# Editing a minibinder against a MalM family protein

The binder covers a strand edge and an adjoining patch of nonpolar and charged side chains on its target, a MalM family protein from Vibrio furnissii. The 72-residue minibinder pairs its second strand with that edge and lays its first helix over the patch.

Target sequence: ITITPSTQYLRNEQISSPVAVFEIPANRGQMSLTITSEIKDSVFFPHVMITDQQGKVVESYDDSVFEYRKPRLNLGNRLVADLDFYPPQGYQNLYVVVYSKESDLKDVTYVAHPGRIDAEARGNYMPELKDIAVPHSLTGTLELDVAGPG

Starting binder sequence: QRFVIDEPFSDAEIAELVRALSEAVLPNGRLRIFIGPDDRWRFVLSNAPPAEVTIGGRTLRFDPNQEYEVRR

Predicted complex (target, then binder):
């Protein structure tokens, strides 16, 4: 397969889903990459890898790098990966590739019940308000947050 | 408070914009990039000076703490 900086689709034998490709500078040292998939009525279930311009994988990440974060302040339900990326030498630019798999569509992501969050904020424990299942989708809202070493 | 850039960008131009804005904010600032389900891309710079970038012969100014939406 061929991945370009702006390719919205990654095509291979097992993937026909949309992808998001972000070009990043690879000659500026360590950077912080935070990737967020918003959870609403559905969620784009994310995986991430970093490639060169030809699509060769420079770094891949385990599925567990994305963790559920419950709502707080101005932020809703979301899946978040915090990556400390140390670019290998020899690259001017690299590509952050965020994708989903067709096999992910059969699964759900569980989110905290809003009533339970509300009750817990007031000091009440309500275990009867179970997590809510959210179906996976090939569409959604993604965010990439690029920052320097902190 | 969202500025929309009317003239469309190619896929390659959007990729270069991401790279150029990332370079403009590093190492001290922050770039947030949002892609919605309709493939609309939005950019917000913070803790950085205004960035001026030239993409496809167009020079664009991105002020910090302001949302910019690009069209494809």
């Amino acid at each position: 397969i061929t991945i370009t900086p702006s390719t919205q689709y990654l095509r291979n034998e097992q993937i026909s889903s949309p992808v998001a490709v972000f070009e990043i500078p690879a000659n500026r040292g360590q950077m912080s990459l935070t990737i967020t998939s918003e959870i609403k009525d559905s969620v784009f279930f994310p995986h991430v890898m970093i490639t060169d311009q030809q699509g060769k994988v420079v770094e891949s990440y385990d599925d567990s790098v994305f963790e559920y974060r419950k709502p707080r302040l101005n932020l809703g339900n979301r899946l978040v990966a915090d990556l400390d990326f140390y670019p290998p030498q020899g690259y001017q630019n690299l590509y952050v590739v965020v994708y989903s798999k067709e096999s992910d569509l059969k699964d759900v992501t569980y989110v905290a019940h809003p009533g339970r969050i509300d009750a817990e904020a007031r000091g009440n424990y309500m275990p009867e308000l179970k997590d809510i299942a959210v179906p996976h989708s090939l569409t959604g809202t993604l965010e990439l947050d690029v920052a320097g070493p902190g | 408070q969202r500025f929309v850039i009317d003239e469309p960008f190619s896929d390659a131009e959007i990729a270069e914009l991401v790279r150029a804005l990332s370079e403009a904010v590093l190492p001290n600032g922050r770039l947030r990039i949002f892609i919605g389900p309709d493939d609309r891309w939005r950019f917000v710079l913070s803790n950085a000076p205004p960035a001026e970038v030239t993409i496809g012969g167009r020079t664009l100014r991105f002020d910090p703490n302001q949302e910019y939406e690009v069209r494809r």

All structures and effects on binding described here are computed, with none measured in a laboratory. Each candidate is compared with the working design, the best binder so far, and edits always refer to the binder.

## L31F

What happens when a leucine in the binder's second strand becomes phenylalanine?

Prediction: L31F is expected to hurt greatly. Binder L31 forms a backbone hydrogen bond with target V146, whereas the candidate cannot be placed reliably on the target. The larger ring may disturb the strand pairing.

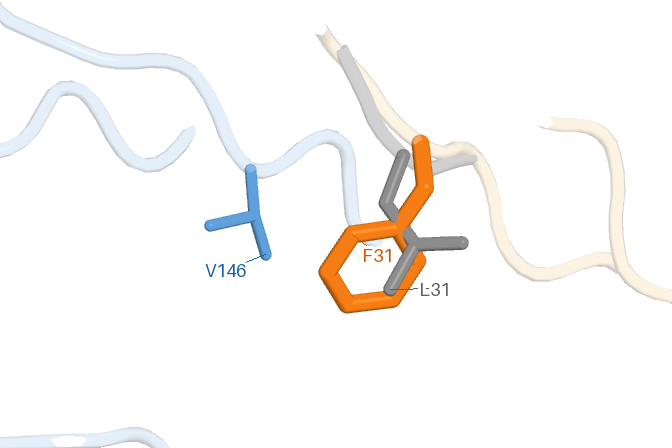
L31F is overlaid on the earlier pose near target V146, with the old side chain gray, the new one orange and target residues blue. Dashes in these pictures mark polar contacts in a single prediction; the text follows the consensus of the predictions, so the two can differ.

## L26M, I35K and P37Y

How do two loop edits fare alongside a strand lysine?

Prediction: With L26M, I35K and P37Y, computed binding drops sharply. Binder L26 originally meets target V146 and A147, binder I35 meets target F22, and binder P37 meets target G140. The candidate has no dependable pose. A charge beside the target's aromatic ring could be costly, but no edit is isolated.

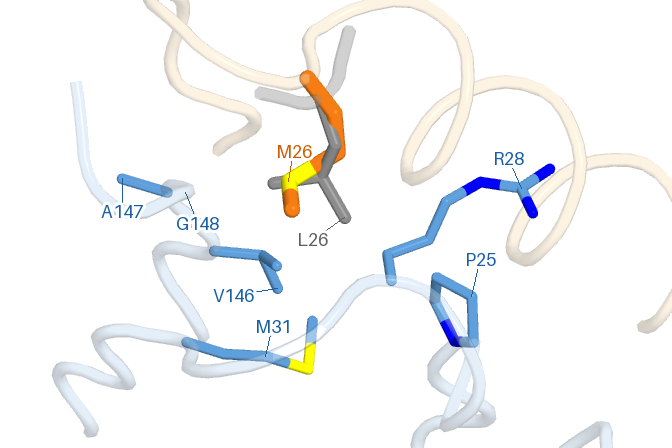
L26M is shown with target P25, R28, M31, V146, A147 and G148.

## P37G

What does glycine do in place of this loop proline?

Prediction: P37G comes out far behind in the prediction. The proline rests against target G140, while glycine only grazes target G140 and T141. Losing the ring probably costs both contact and loop stiffness.

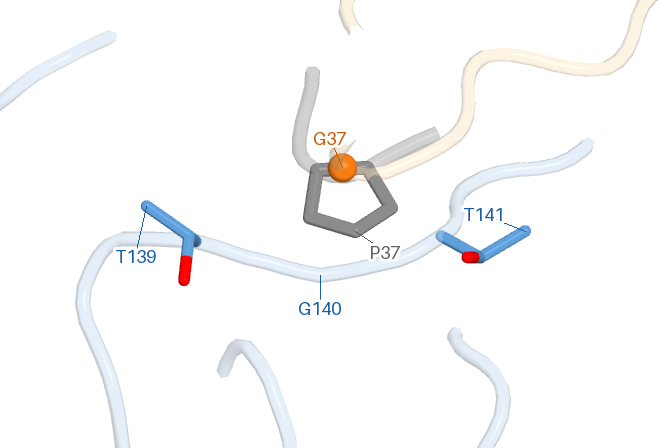
P37G appears beside target T139, G140 and T141.

## G36A

Does an extra methyl group at the end of the second strand matter?

Prediction: G36A is computed to be unfavorable. Both residues make only faint contact with target G140 and T141, so the contacts offer no explanation. The backbone may need a shape that glycine adopts more easily.

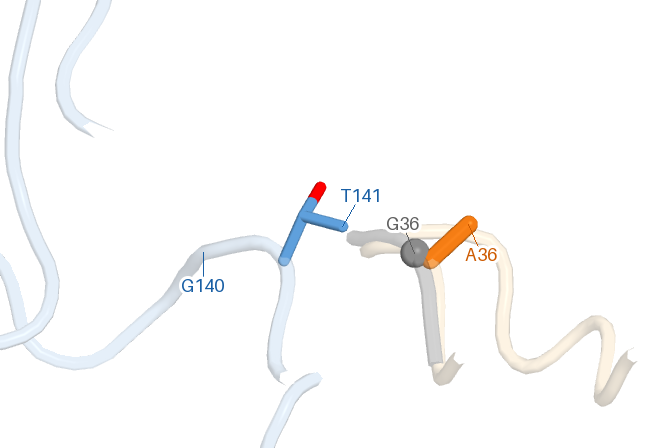
G36A is drawn with target G140 and T141.

## V18I

How does the helix respond to a slightly larger branched residue?

Prediction: Predicted affinity is much lower with V18I. Binder V18 sits against target F22, and with isoleucine no trustworthy pose emerges. The fit may be too snug for another carbon.

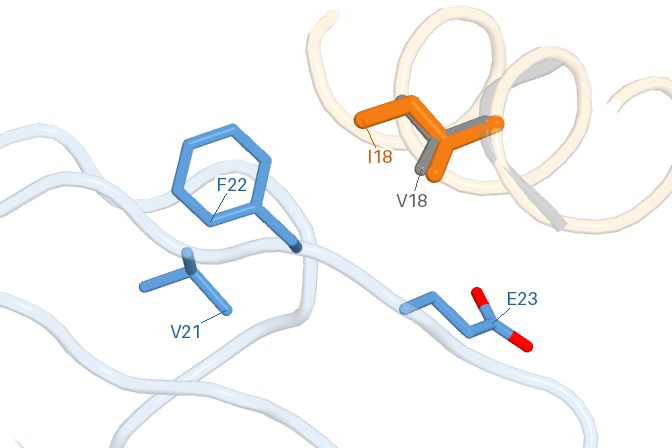
V18I is superimposed on the earlier pose beside target V21, F22 and E23.

## A15V, P37H and W41T

What follows from editing the helix, a loop and the third strand together?

Prediction: A15V, P37H and W41T are expected to hurt substantially. The valine gains closer contact with target E23 and the histidine meets target T139, but threonine loses the tryptophan's contact with target F22. Binder R19 also loses its salt bridge to target E23. New links to target G148 and D145 apparently do not compensate, though blame cannot be assigned to one edit.

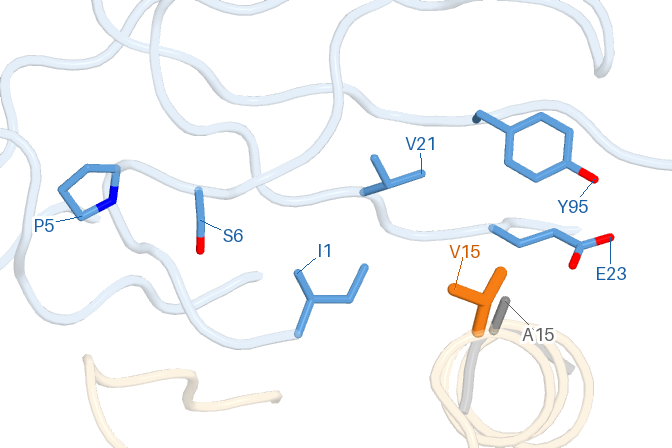
A15V is shown among target I1, P5, S6, V21, E23 and Y95.

## A15I

What if this helix alanine is enlarged on its own?

Prediction: A15I sends computed binding down steeply. Alanine hardly reaches target E23, whereas isoleucine lies against it, and contacts appear elsewhere with target P25 and I1. These gains do not explain the result, and they show that more contact need not mean a better design.

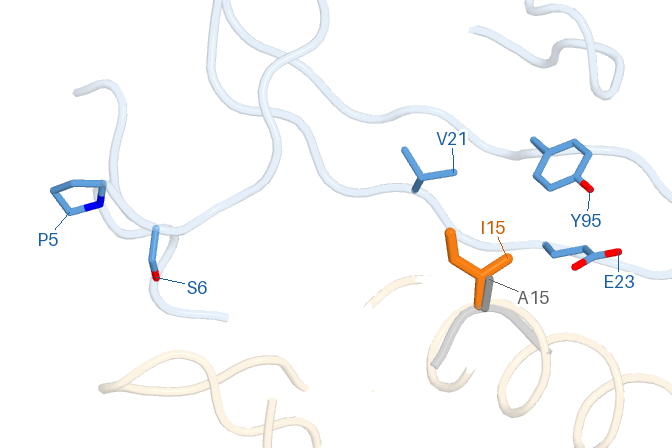
A15I appears with target P5, S6, V21, E23 and Y95.

## F34A

What comes of removing an aromatic ring from the second strand?

Prediction: F34A is expected to help, and this candidate becomes the working design. Phenylalanine lies against target E143, which alanine scarcely reaches. Binder R32 now rests on that glutamate, and binder G29 gains a backbone hydrogen bond with target G148. Removing the ring may let the strand settle better, outweighing losses that include the salt bridge from binder R19 to target E23.

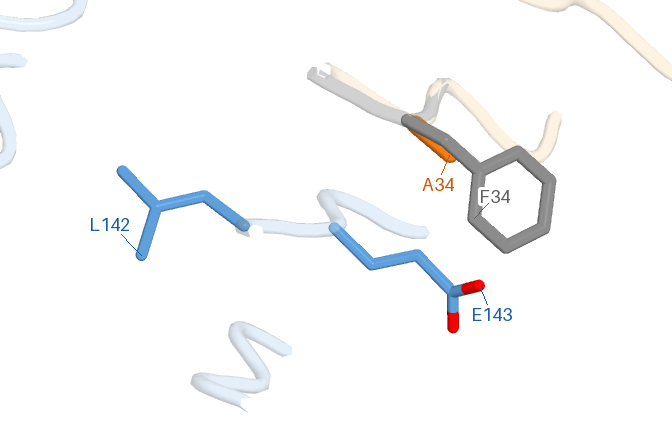
F34A is drawn beside target L142 and E143.

## A15G, N28Y and L31M

How do a helix glycine, a loop tyrosine and a strand methionine fare together?

Prediction: A15G, N28Y and L31M are computed to be strongly unfavorable. Methionine keeps the backbone bond to target V146, and tyrosine, like asparagine, only skims target G150. Glycine loosens contact with target P5, and binder G29 loses its bond to target G148, although some earlier contacts return. That lost bond or a less stable helix could contribute.

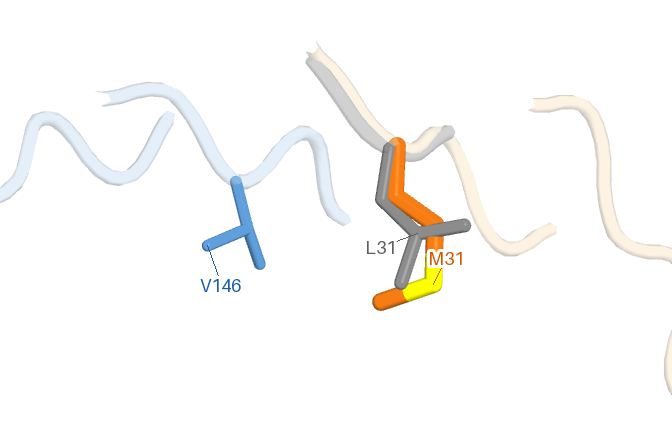
L31M is shown next to target V146.

## R19H

What does histidine do in place of this helix arginine?

Prediction: Predicted affinity is higher with R19H, which joins F34A in the working design. Histidine keeps arginine's backbone bond to target E23 and its contacts with target E23 and N93. It adds a hydrogen bond to that glutamate, and both it and binder E23 now meet target P25. The compact polar ring seems to suit this spot.

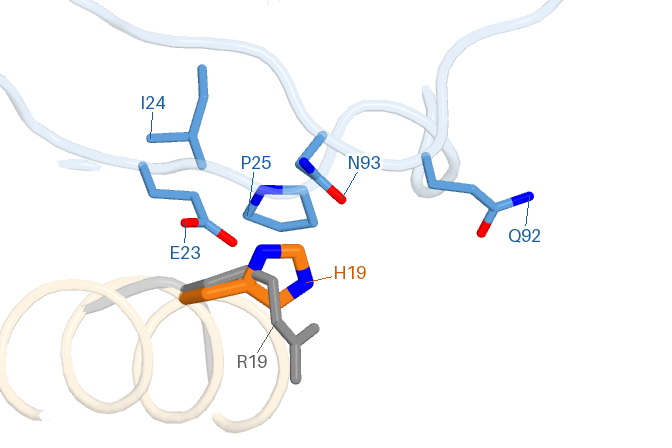
R19H appears among target E23, I24, P25, Q92 and N93.

## H19R, G36A and W41F

What if arginine returns alongside two strand edits?

Prediction: H19R, G36A and W41F fall well behind in the prediction. Arginine gives up histidine's hydrogen bonds to target E23 and its contact with target P25. Phenylalanine meets target S6, whereas tryptophan meets target F22. The first two edits each compare poorly alone, so the share due to W41F is unclear.

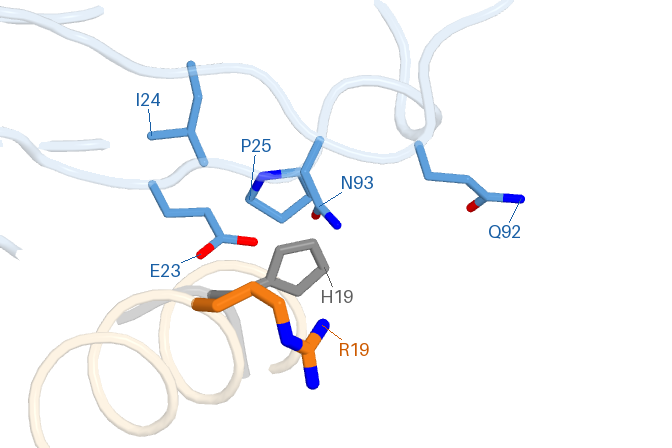
H19R is drawn with target E23, I24, P25, Q92 and N93.

## P27H

How does the loop after the helix take to histidine?

Prediction: Computed binding goes far down with P27H. The proline lightly brushes target G148 and P149, while histidine brushes target R28 in a different binder pose. Proline's value probably lies in shaping the loop.

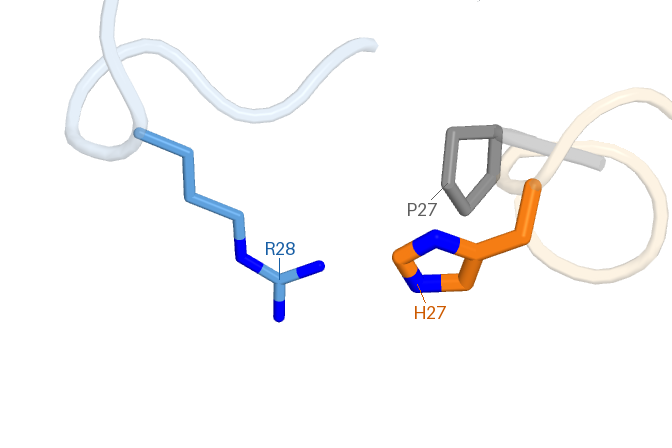
P27H is shown near target R28, with the old binder laid onto the new pose.

## D11E, S22D and L26F

What comes of two acidic helix edits and an aromatic loop edit?

Prediction: D11E, S22D and L26F are expected to hurt badly. In the working design, binder D11 grazes target P5 and S6, binder S22 meets target P25, and binder L26 nestles among target R28, M31, V146 and A147. The candidate's placement is uncertain, so crowding or a poorly accommodated charge remains a guess.

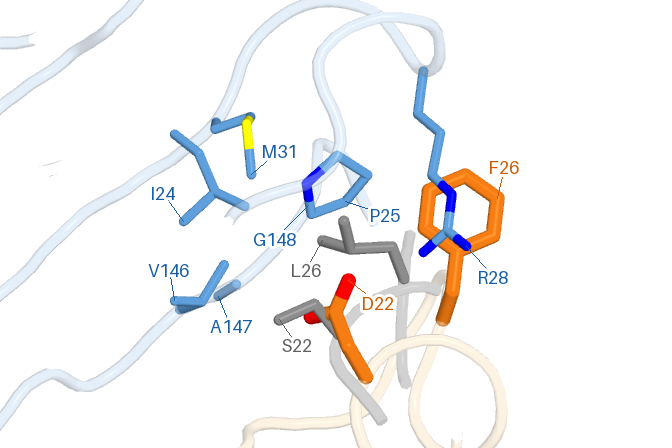
L26F and S22D appear with target residues including P25, R28, M31, V146 and A147.

## E23D

Does the length of this acidic helix side chain matter?

Prediction: E23D lowers predicted affinity. Aspartate keeps the salt bridge to target R28 but loses glutamate's snug contact with target P25 and R28. The extra methylene appears to supply something that charge alone cannot.

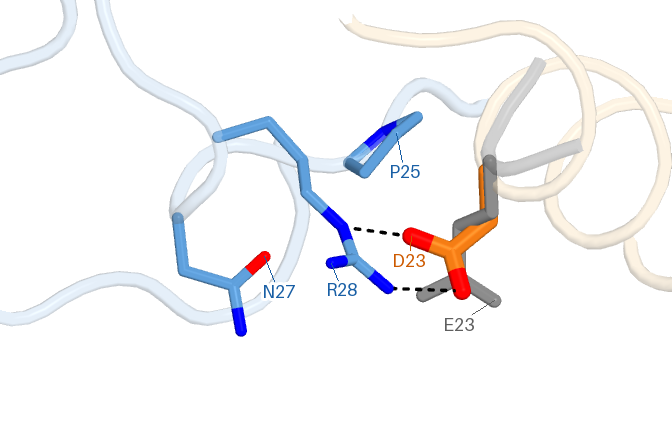
Binder edit E23D is drawn beside target P25, N27 and R28.

## R30M, R32K and A34T

What happens when one face of the second strand is remodelled?

Prediction: R30M, R32K and A34T are computed to be favorable, and all are carried forward. Methionine trades a salt bridge with target D145 for close contact with it, while still meeting target A147. Lysine stays against target E143, and threonine only skims target T141, L142 and E143. Threonine's preference for strands or methionine's nonpolar surface may help, but the credit cannot be divided.

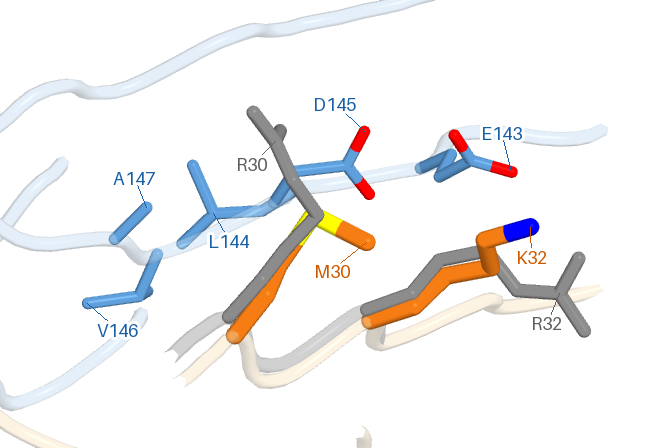
R30M and R32K are shown along target E143 through A147.

## S22T, I33L and P37G

How do two conservative edits fare with a loop glycine?

Prediction: S22T, I33L and P37G leave predicted affinity far lower. Beforehand, binder S22 meets target P25, while binder I33 rests on target F22 and pairs its backbone with target L144. No reliable pose is found afterward. P37G is very unfavorable alone in the starting design, so the other edits cannot be judged.

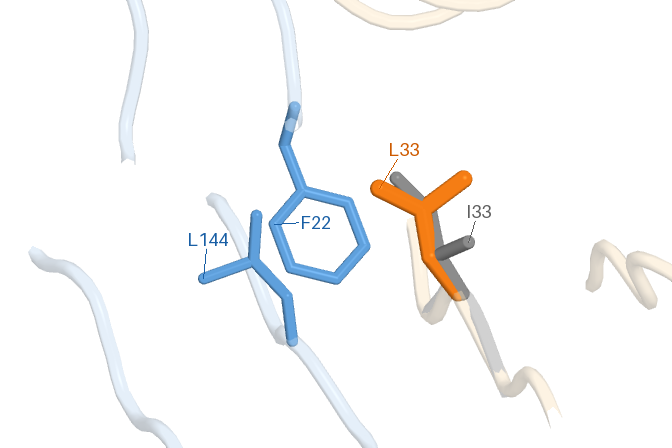
I33L appears with target F22 and L144.

## The design with R19H, R30M, R32K and F34T

The best design overall comes out far ahead of the start in the prediction, and its interface is modelled with confidence.

Final binder sequence: QRFVIDEPFSDAEIAELVHALSEAVLPNGMLKITIGPDDRWRFVLSNAPPAEVTIGGRTLRFDPNQEYEVRR

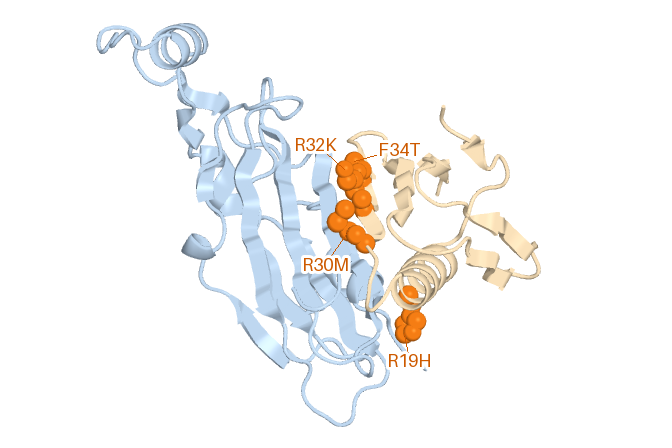
The whole final complex shows the target in pale blue and the binder in pale orange, with side chains that differ from the start as orange spheres.

## What does this target want from a binder?

The predictions favor a strand in which binder L31, I33 and I35 pair their backbones with target V146, L144 and L142, while nonpolar binder V18, I33, I35 and W41 gather around target F22. On the helix, they favor histidine at position 19 to hydrogen-bond with target E23, and glutamate at position 23 to reach target P25 and R28. The small binder S22 and nonpolar L26 complete that patch.

Along the binder strand, methionine, lysine and threonine are favored as a set at positions 30, 32 and 34. The predictions argue against phenylalanine at binder positions 31 and 34, extra bulk at 15 and 18, and replacing binder P27, G36 or P37, which probably hold the backbone in shape despite making little contact with the target.